# A nanobody against a bacterial cupin domain

The target was a bacterial (S)-ureidoglycine aminohydrolase cupin domain-containing protein: MAISVTSACPQSTINELGIRQWPIWTCEASTFPWTYAEQETCLLLEGEVTVKPEGGKPVRFGAGDLVVFPAGMSCIWEVHQAVRKHYRFG

The starting nanobody was: QLQLVESGGGLVQAGGSLRLSCTASGSDRNLGWFRQGPGKEREFVAVIFWVTGSTYYVDSVKGRFTISRDNAKNTLYLQMNSLKSEDTAVYYCAAIETIYGRRLYYWGKGTRVTVSS

A model of the two together, with the target as the first chain:
């Protein structure tokens, strides 16, 4: 159960998955706990974030990255620069 | 229905201790403490995760503060030791829920902690 990061996600992948049609989430710089009931896949458009999974190593990602968060994970989000991202659960 | 009621705040000298309590009836959510210092935004302090009972603390309080809960009493605690003037704030009990990709916070009214030097 691990966070997956695809740095500089290729445009072909964005097109194949239809990511531009996914809803948008935004978040100002802050720190907060989060629990995933289901997997989330997201493409960051803006921002810089560190996510620390419960009992795991911090994972850092930013604009251009495709990130997959596993279902059942509890974590701490540290938003360093305001986030704008496409996201999808499931 | 979720209701959050904090108590235990007060005036204490630096180096002292306080124990905050929060009655959190009906909660099966992650529970935590946030605080808001004078002229500052509300900031995360500590959380206890519902499923695992694991805890997490911001670095500025780690080793000095302990979050715990007593399920029989539906009560969340924050034991604050070695208090510093920068710990002065209104402390809020929070229940945290994730729904439809949104953070939902349920807040108490807050309890004031003043640390004098």
């Amino acid at each position: 159960m691990a966070i997956s990061v695809t740095s500089a996600c290729p445009q072909s992948t964005i097109n194949e998955l239809g990511i531009r049609q996914w809803p948008i989430w935004t978040c100002e710089a802050s720190t907060f706990p989060w629990t995933y009931a289901e997997q989330e896949t997201c493409l960051l458009l803006e921002g810089e974030v560190t996510v620390k999974p419960e009992g795991g190593k911090p994972v850092r990602f930013g604009a251009g990255d495709l990130v997959v968060f596993p279902a059942g994970m509890s974590c701490i989000w540290e938003v360093h620069q305001a986030v704008r991202k496409h996201y999808r659960f499931g | 229905q979720l209701q959050l009621v904090e108590s235990g705040g007060g005036l204490v000298q630096a180096g002292g201790s306080l124990r905050l309590s929060c009655t959190a009836s009906g909660s099966d959510r992650n529970l935590g403490w946030f605080r808001q210092g004078p002229g500052k935004e509300r900031e995360f302090v500590a959380v206890i995760f519902w499923v695992t009972g694991s805890t997490y603390y911001v670095d500025s309080v780690k080793g000095r503060f302990t979050i715990s809960r007593d399920n029989a009493k539906n009560t969340l605690y924050l034991q604050m030791n070695s208090l510093k003037s920068e710990d002065t704030a209104v402390y809020y009990c929070a229940a945290i829920e994730t729904i439809y990709g949104r953070r939902l916070y349920y807040w108490g009214k807050g309890t004031r902690v003043t640390v004098s030097s």

The site lay mostly on the target's strands, spanning Thr31 to Ala37, Lys52, Glu54, Ser74 to Ile76, and Phe89. The nanobody met it with framework residues and its binding loops, CDR1 to CDR3. Numbering runs sequentially along each chain, not by an antibody scheme.

All structures and binding effects here came from computation, not experiment. Each design was built on and compared with the current lead, the best design so far.

## CDR2 beside target Pro33

The first swap, F49L, replaced a CDR2 phenylalanine that rested against target Pro33, Glu54 and Ser74. It was predicted to impair binding severely. No reliable bound structure emerged, but leucine probably covered this patch less well than a flat ring.

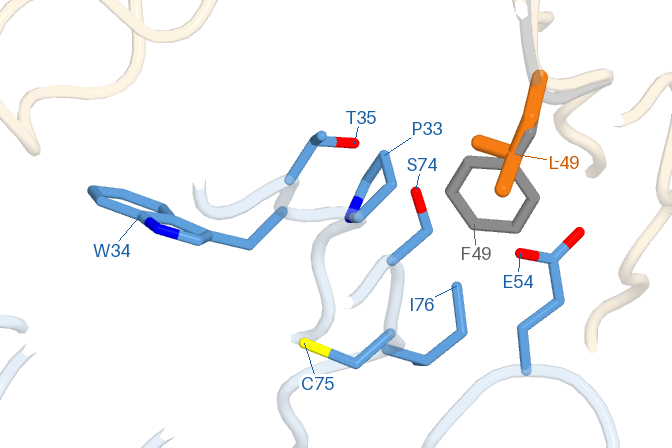
F49L overlaid on the earlier pose, with the old side chain gray, the new one orange, and target residues including Pro33, Glu54 and Ser74 blue. In every panel, a dashed line is a polar contact in that particular model; some don't hold up in repeat predictions, and the text doesn't count them.

F49W replaced the same ring with tryptophan. This design was expected to be a stronger binder and became the current lead. Trp49 kept the old contacts and reached target Cys75, suggesting that the larger ring filled the patch better. Binder Phe34 and Tyr105 also settled against target Pro33, while binder Asn30 lost its hydrogen bond to target Thr35.

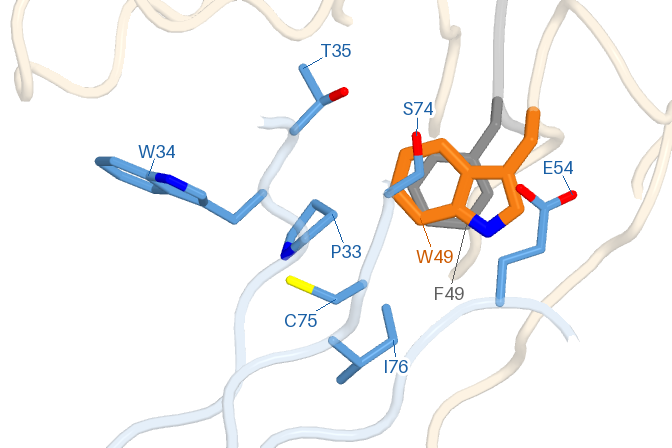
F49W among target Pro33, Glu54, Ser74 and Cys75.

## CDR3 and CDR2 across the target's strands

R102V and R103L changed two CDR3 arginines, of which only Arg103 held steady contact, with target Trp34. The result was expected to be a weaker binder. Leu103 still met Trp34 and Val102 found no stable partner, while binder Tyr105 lost target Pro33. Hydrophobic side chains here may have shifted the loop.

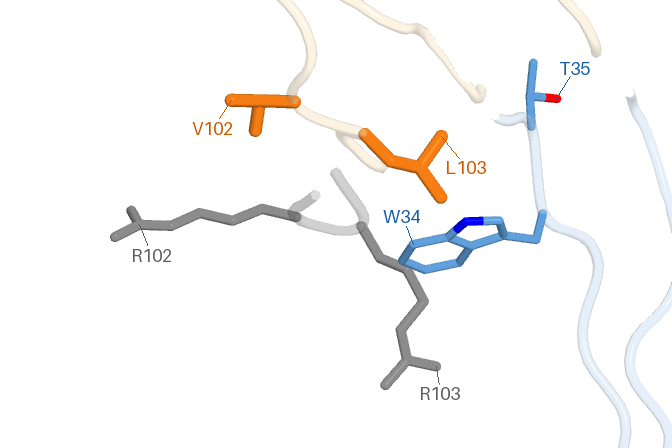
R102V and R103L near target Trp34 and Thr35, with the old binder overlaid on the new pose.

Just past CDR2, Y56H replaced a tyrosine that hydrogen-bonded to target Lys52 and leaned on target Ile76. The swap was predicted to impair binding greatly, and the complex could not be modelled with confidence. Histidine may have been too short to serve both partners.

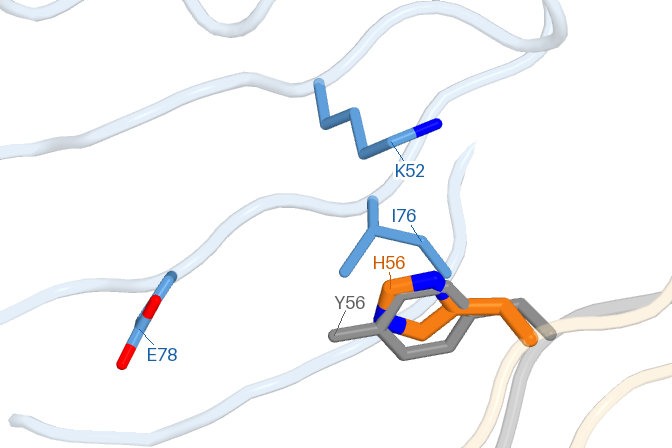
Y56H beside target Lys52, Ile76 and Glu78.

The next design combined T52E, T98L and R102M. Binder Thr52 had hydrogen-bonded to target Glu54, Thr98 had lain against target Thr35, and Arg102 had no regular partner. A much weaker binder was expected, with no dependable pose. Repulsion between the new glutamate and target Glu54 was a plausible cause, though not an isolated one.

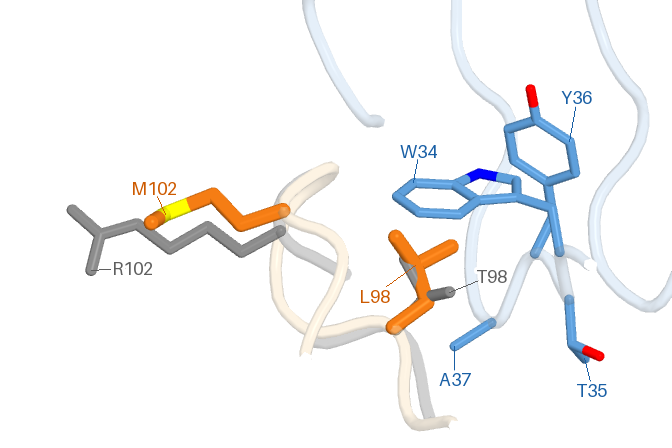
T98L and R102M near target Trp34 to Ala37.

W49Q and R102L exchanged the tryptophan lying on target Pro33, Glu54, Ser74 and Cys75, along with the unengaged Arg102. Together they were predicted to impair binding sharply, and the nanobody's placement became uncertain. Flexible, polar glutamine was probably a poor substitute for a broad aromatic surface.

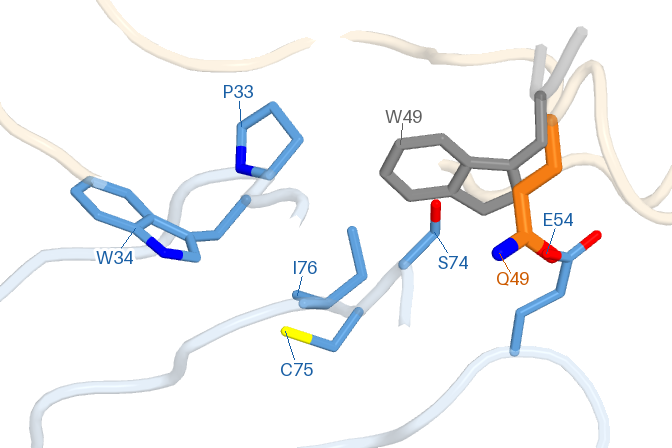
W49Q overlaid on the earlier pose, near target Pro33, Glu54, Ser74 and Cys75.

N30T altered a CDR1 residue that grazed target Thr35 and Ser74, while Y56R replaced the tyrosine on target Lys52 and Ile76. This was expected to be a far weaker binder. No convincing complex was obtained, but arginine may have been repelled by Lys52, and a cost from N30T could not be excluded.

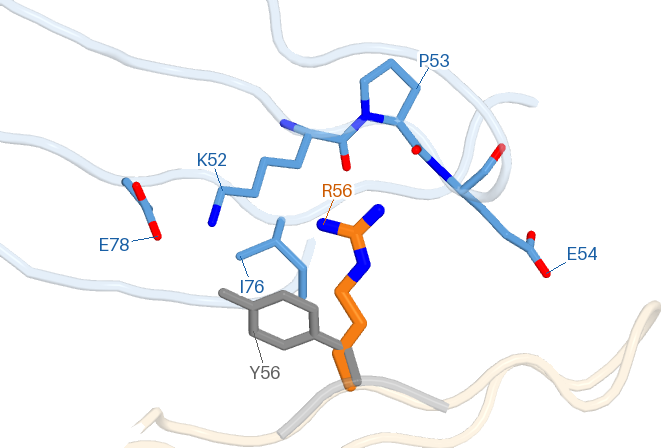
Y56R overlaid on the earlier pose, near target Lys52, Glu54 and Ile76.

## The CDR3 tip and the CDR2 turn

G101Q and R102N changed the CDR3 tip, where Gly101 brushed target Trp34 and Phe89 and Arg102 made no lasting contact. Predicted binding was essentially unchanged, so the current lead stayed. Gln101 skimmed target Trp25 and Tyr87, Asn102 skimmed Trp25, and binder Asn30 regained its bond to target Thr35. The tip had apparently traded one set of marginal contacts for another.

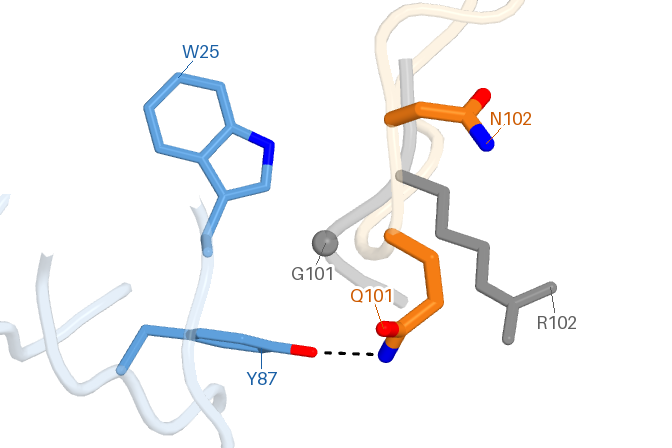
G101Q and R102N near target Trp25 and Tyr87, with the old binder overlaid on the new pose.

In CDR2, W49L and S54K replaced the ring on target Pro33 and a serine hydrogen-bonded to target Glu54. The pair was predicted to impair binding heavily and gave no trustworthy pose. Lysine might in principle have paired with Glu54, but leucine at position 49 had already fared badly alone, making the lost ring a likely cause.

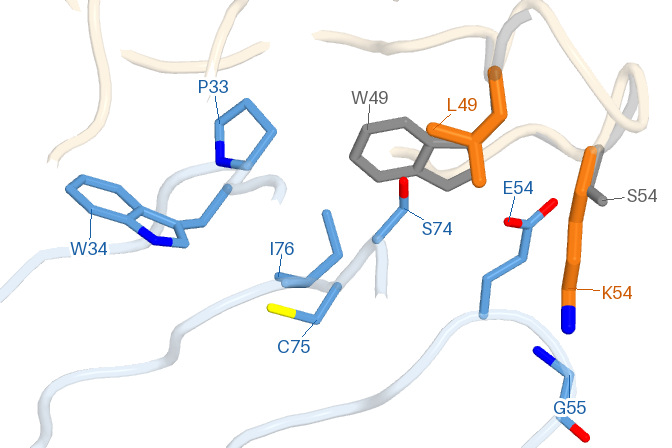
W49L and S54K overlaid on the earlier pose, near target Pro33, Glu54 and Ser74.

S54G and Y100G removed that serine's side chain and a CDR3 ring that only grazed target Tyr87 and Phe89. Expected to be a stronger binder, this design became the current lead. Gly54 gave up the bond to target Glu54, and Gly100 just reached target Glu38. Elsewhere, binder Asn30 bonded to target Thr35 and binder Tyr56 packed against target Lys52. Glycine's backbone freedom may have let the loops settle better, although neither swap was tested alone.

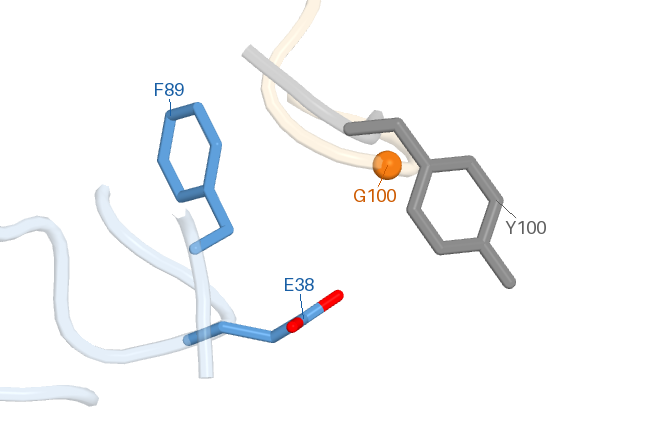
Y100G near target Glu38 and Phe89.

## Around target Thr35 and Glu54

T98N, R102D and R103N came together in CDR3. In the current lead, Thr98 hydrogen-bonded to the backbone of target Thr35, Arg102 brushed target Trp34, and Arg103 lay across target Phe32 and Trp34. The swaps were predicted to improve binding, and all were carried forward. Asn98 kept the backbone bond, Asn103 added another to Thr35 while staying on Trp34, and Asp102 remained peripheral. Binder Trp49 gained target Thr35 and Ile76, though binder Asn30 lost its bond and Phe34 its packing. Short amides may have suited the exposed backbone of this strand.

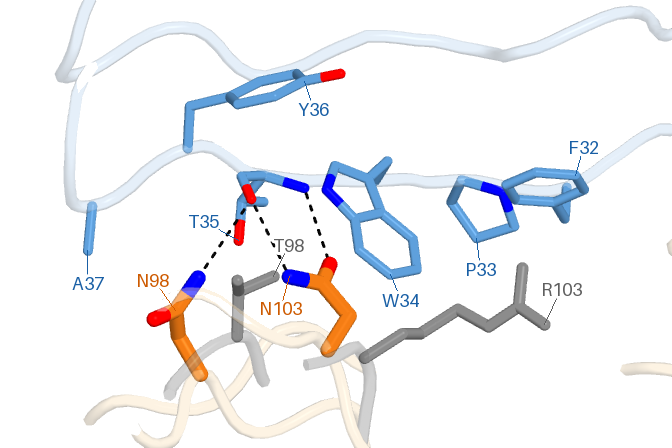
T98N and R103N along target Phe32 to Ala37.

G54Y, G100S and G101S gave side chains to glycines in faint contact with the target: Gly54 with Glu54, Gly100 with Phe89, and Gly101 with Trp34 and Phe89. The design was expected to be a much weaker binder. Tyr54 packed against target Glu54 and Gly55, and Ser101 against Phe89, while binder Trp49 lost target Thr35. The added contacts did not explain the drop, which perhaps reflected strain in the loops.

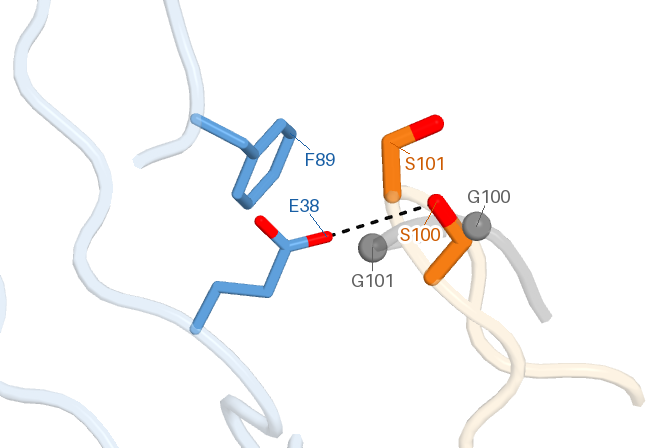
G100S and G101S near target Glu38 and Phe89.

T52N changed only the CDR2 threonine that both packed against and hydrogen-bonded to target Glu54. It was predicted to impair binding severely. Asn52 kept a hydrogen bond but lost the packing, and target Thr35 traded its contact with binder Trp49 for a bond to Asn30. Threonine's compact, branched shape therefore seemed to matter alongside its hydroxyl.

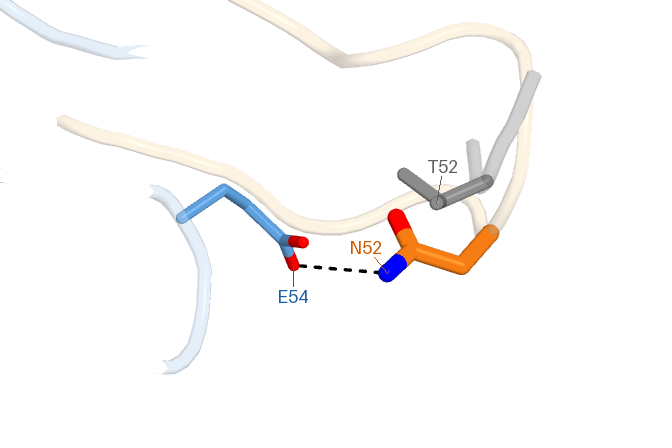
T52N beside target Glu54.

## Target Lys52 and the Pro33 strand

Y56E and Y105Q replaced two binder tyrosines. Tyr56 had engaged target Lys52 and Ile76, and Tyr105 had rested on target Pro33 and bonded to its backbone. A far weaker binder was expected. Glu56 formed a salt bridge with Lys52 and still touched Ile76, but Gln105 had no steady partner and binder Asn103 lost its backbone bond. The charge pair apparently could not make up for the missing rings.

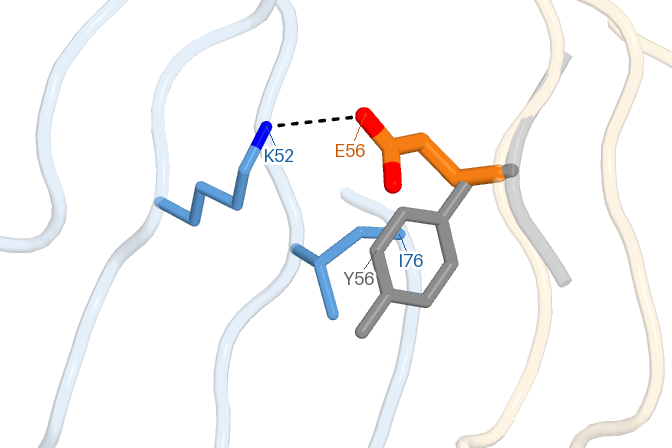
Y56E beside target Lys52 and Ile76.

G54S, D102R and N103R restored starting residues. Gly54 and Asp102 had lightly touched target Glu54 and Trp34 respectively, while Asn103 had held Trp34 and the Thr35 backbone. The combination was predicted to impair binding greatly. Ser54 bonded to Glu54 again, and Arg103 covered target Phe32 and Trp34 without the backbone bond. That loss may have contributed, as may the added positive charge or the loss of glycine.

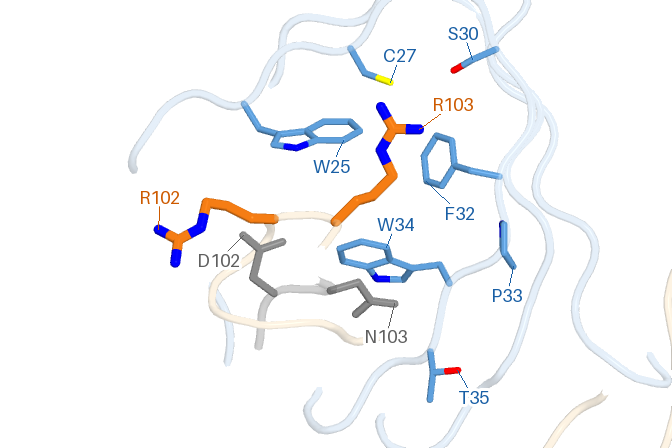
D102R and N103R near target Phe32, Trp34 and Thr35.

I96L and N98Y altered CDR3 residues that met target Pro33 and the Thr35 backbone, respectively. This design was expected to be a weaker binder. Leu96 lay against target Trp34 instead, and Tyr98 reached target Ala37 but gave up the hydrogen bond. The new shapes probably followed the strand less closely.

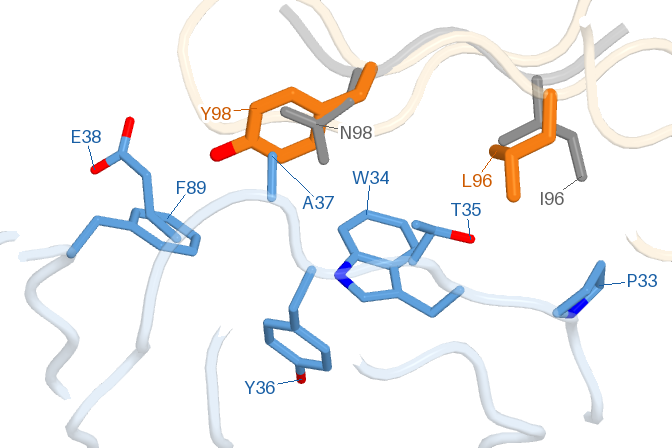
I96L and N98Y near target Pro33, Trp34, Thr35 and Ala37.

## The whole interface

The best design carried F49W, S54G, T98N, Y100G, R102D and R103N. It was expected to be a much stronger binder than the start, and its interface was modelled with moderate confidence.

Its sequence was: QLQLVESGGGLVQAGGSLRLSCTASGSDRNLGWFRQGPGKEREFVAVIWWVTGGTYYVDSVKGRFTISRDNAKNTLYLQMNSLKSEDTAVYYCAAIENIGGDNLYYWGKGTRVTVSS

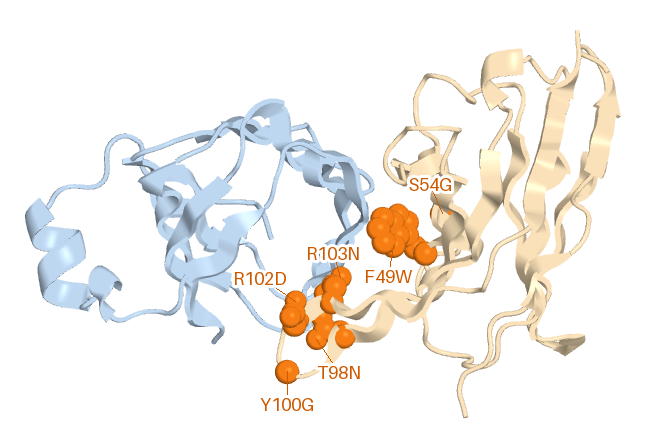
The final complex, with the target pale blue, the binder pale orange, and side chains that differ from the start as orange spheres.

The predictions favored a large aromatic at binder position 49, with tryptophan the best tried, joining Phe44, Val47, Ile96 and Tyr105 around target Pro33. They also favored threonine at 52 against target Glu54, and tyrosine at 56 spanning target Lys52 and Ile76. On the evidence of combined swaps only, they preferred asparagines at 98 and 103 bonding to the target's Thr35 backbone, accompanied by Asp102, and glycines at 54 and 100.

They disfavored losing the aromatic ring at 49, replacing Thr52 or Tyr56, and adding bulk to the loop glycines as a group, even when the change brought extra contacts or a salt bridge.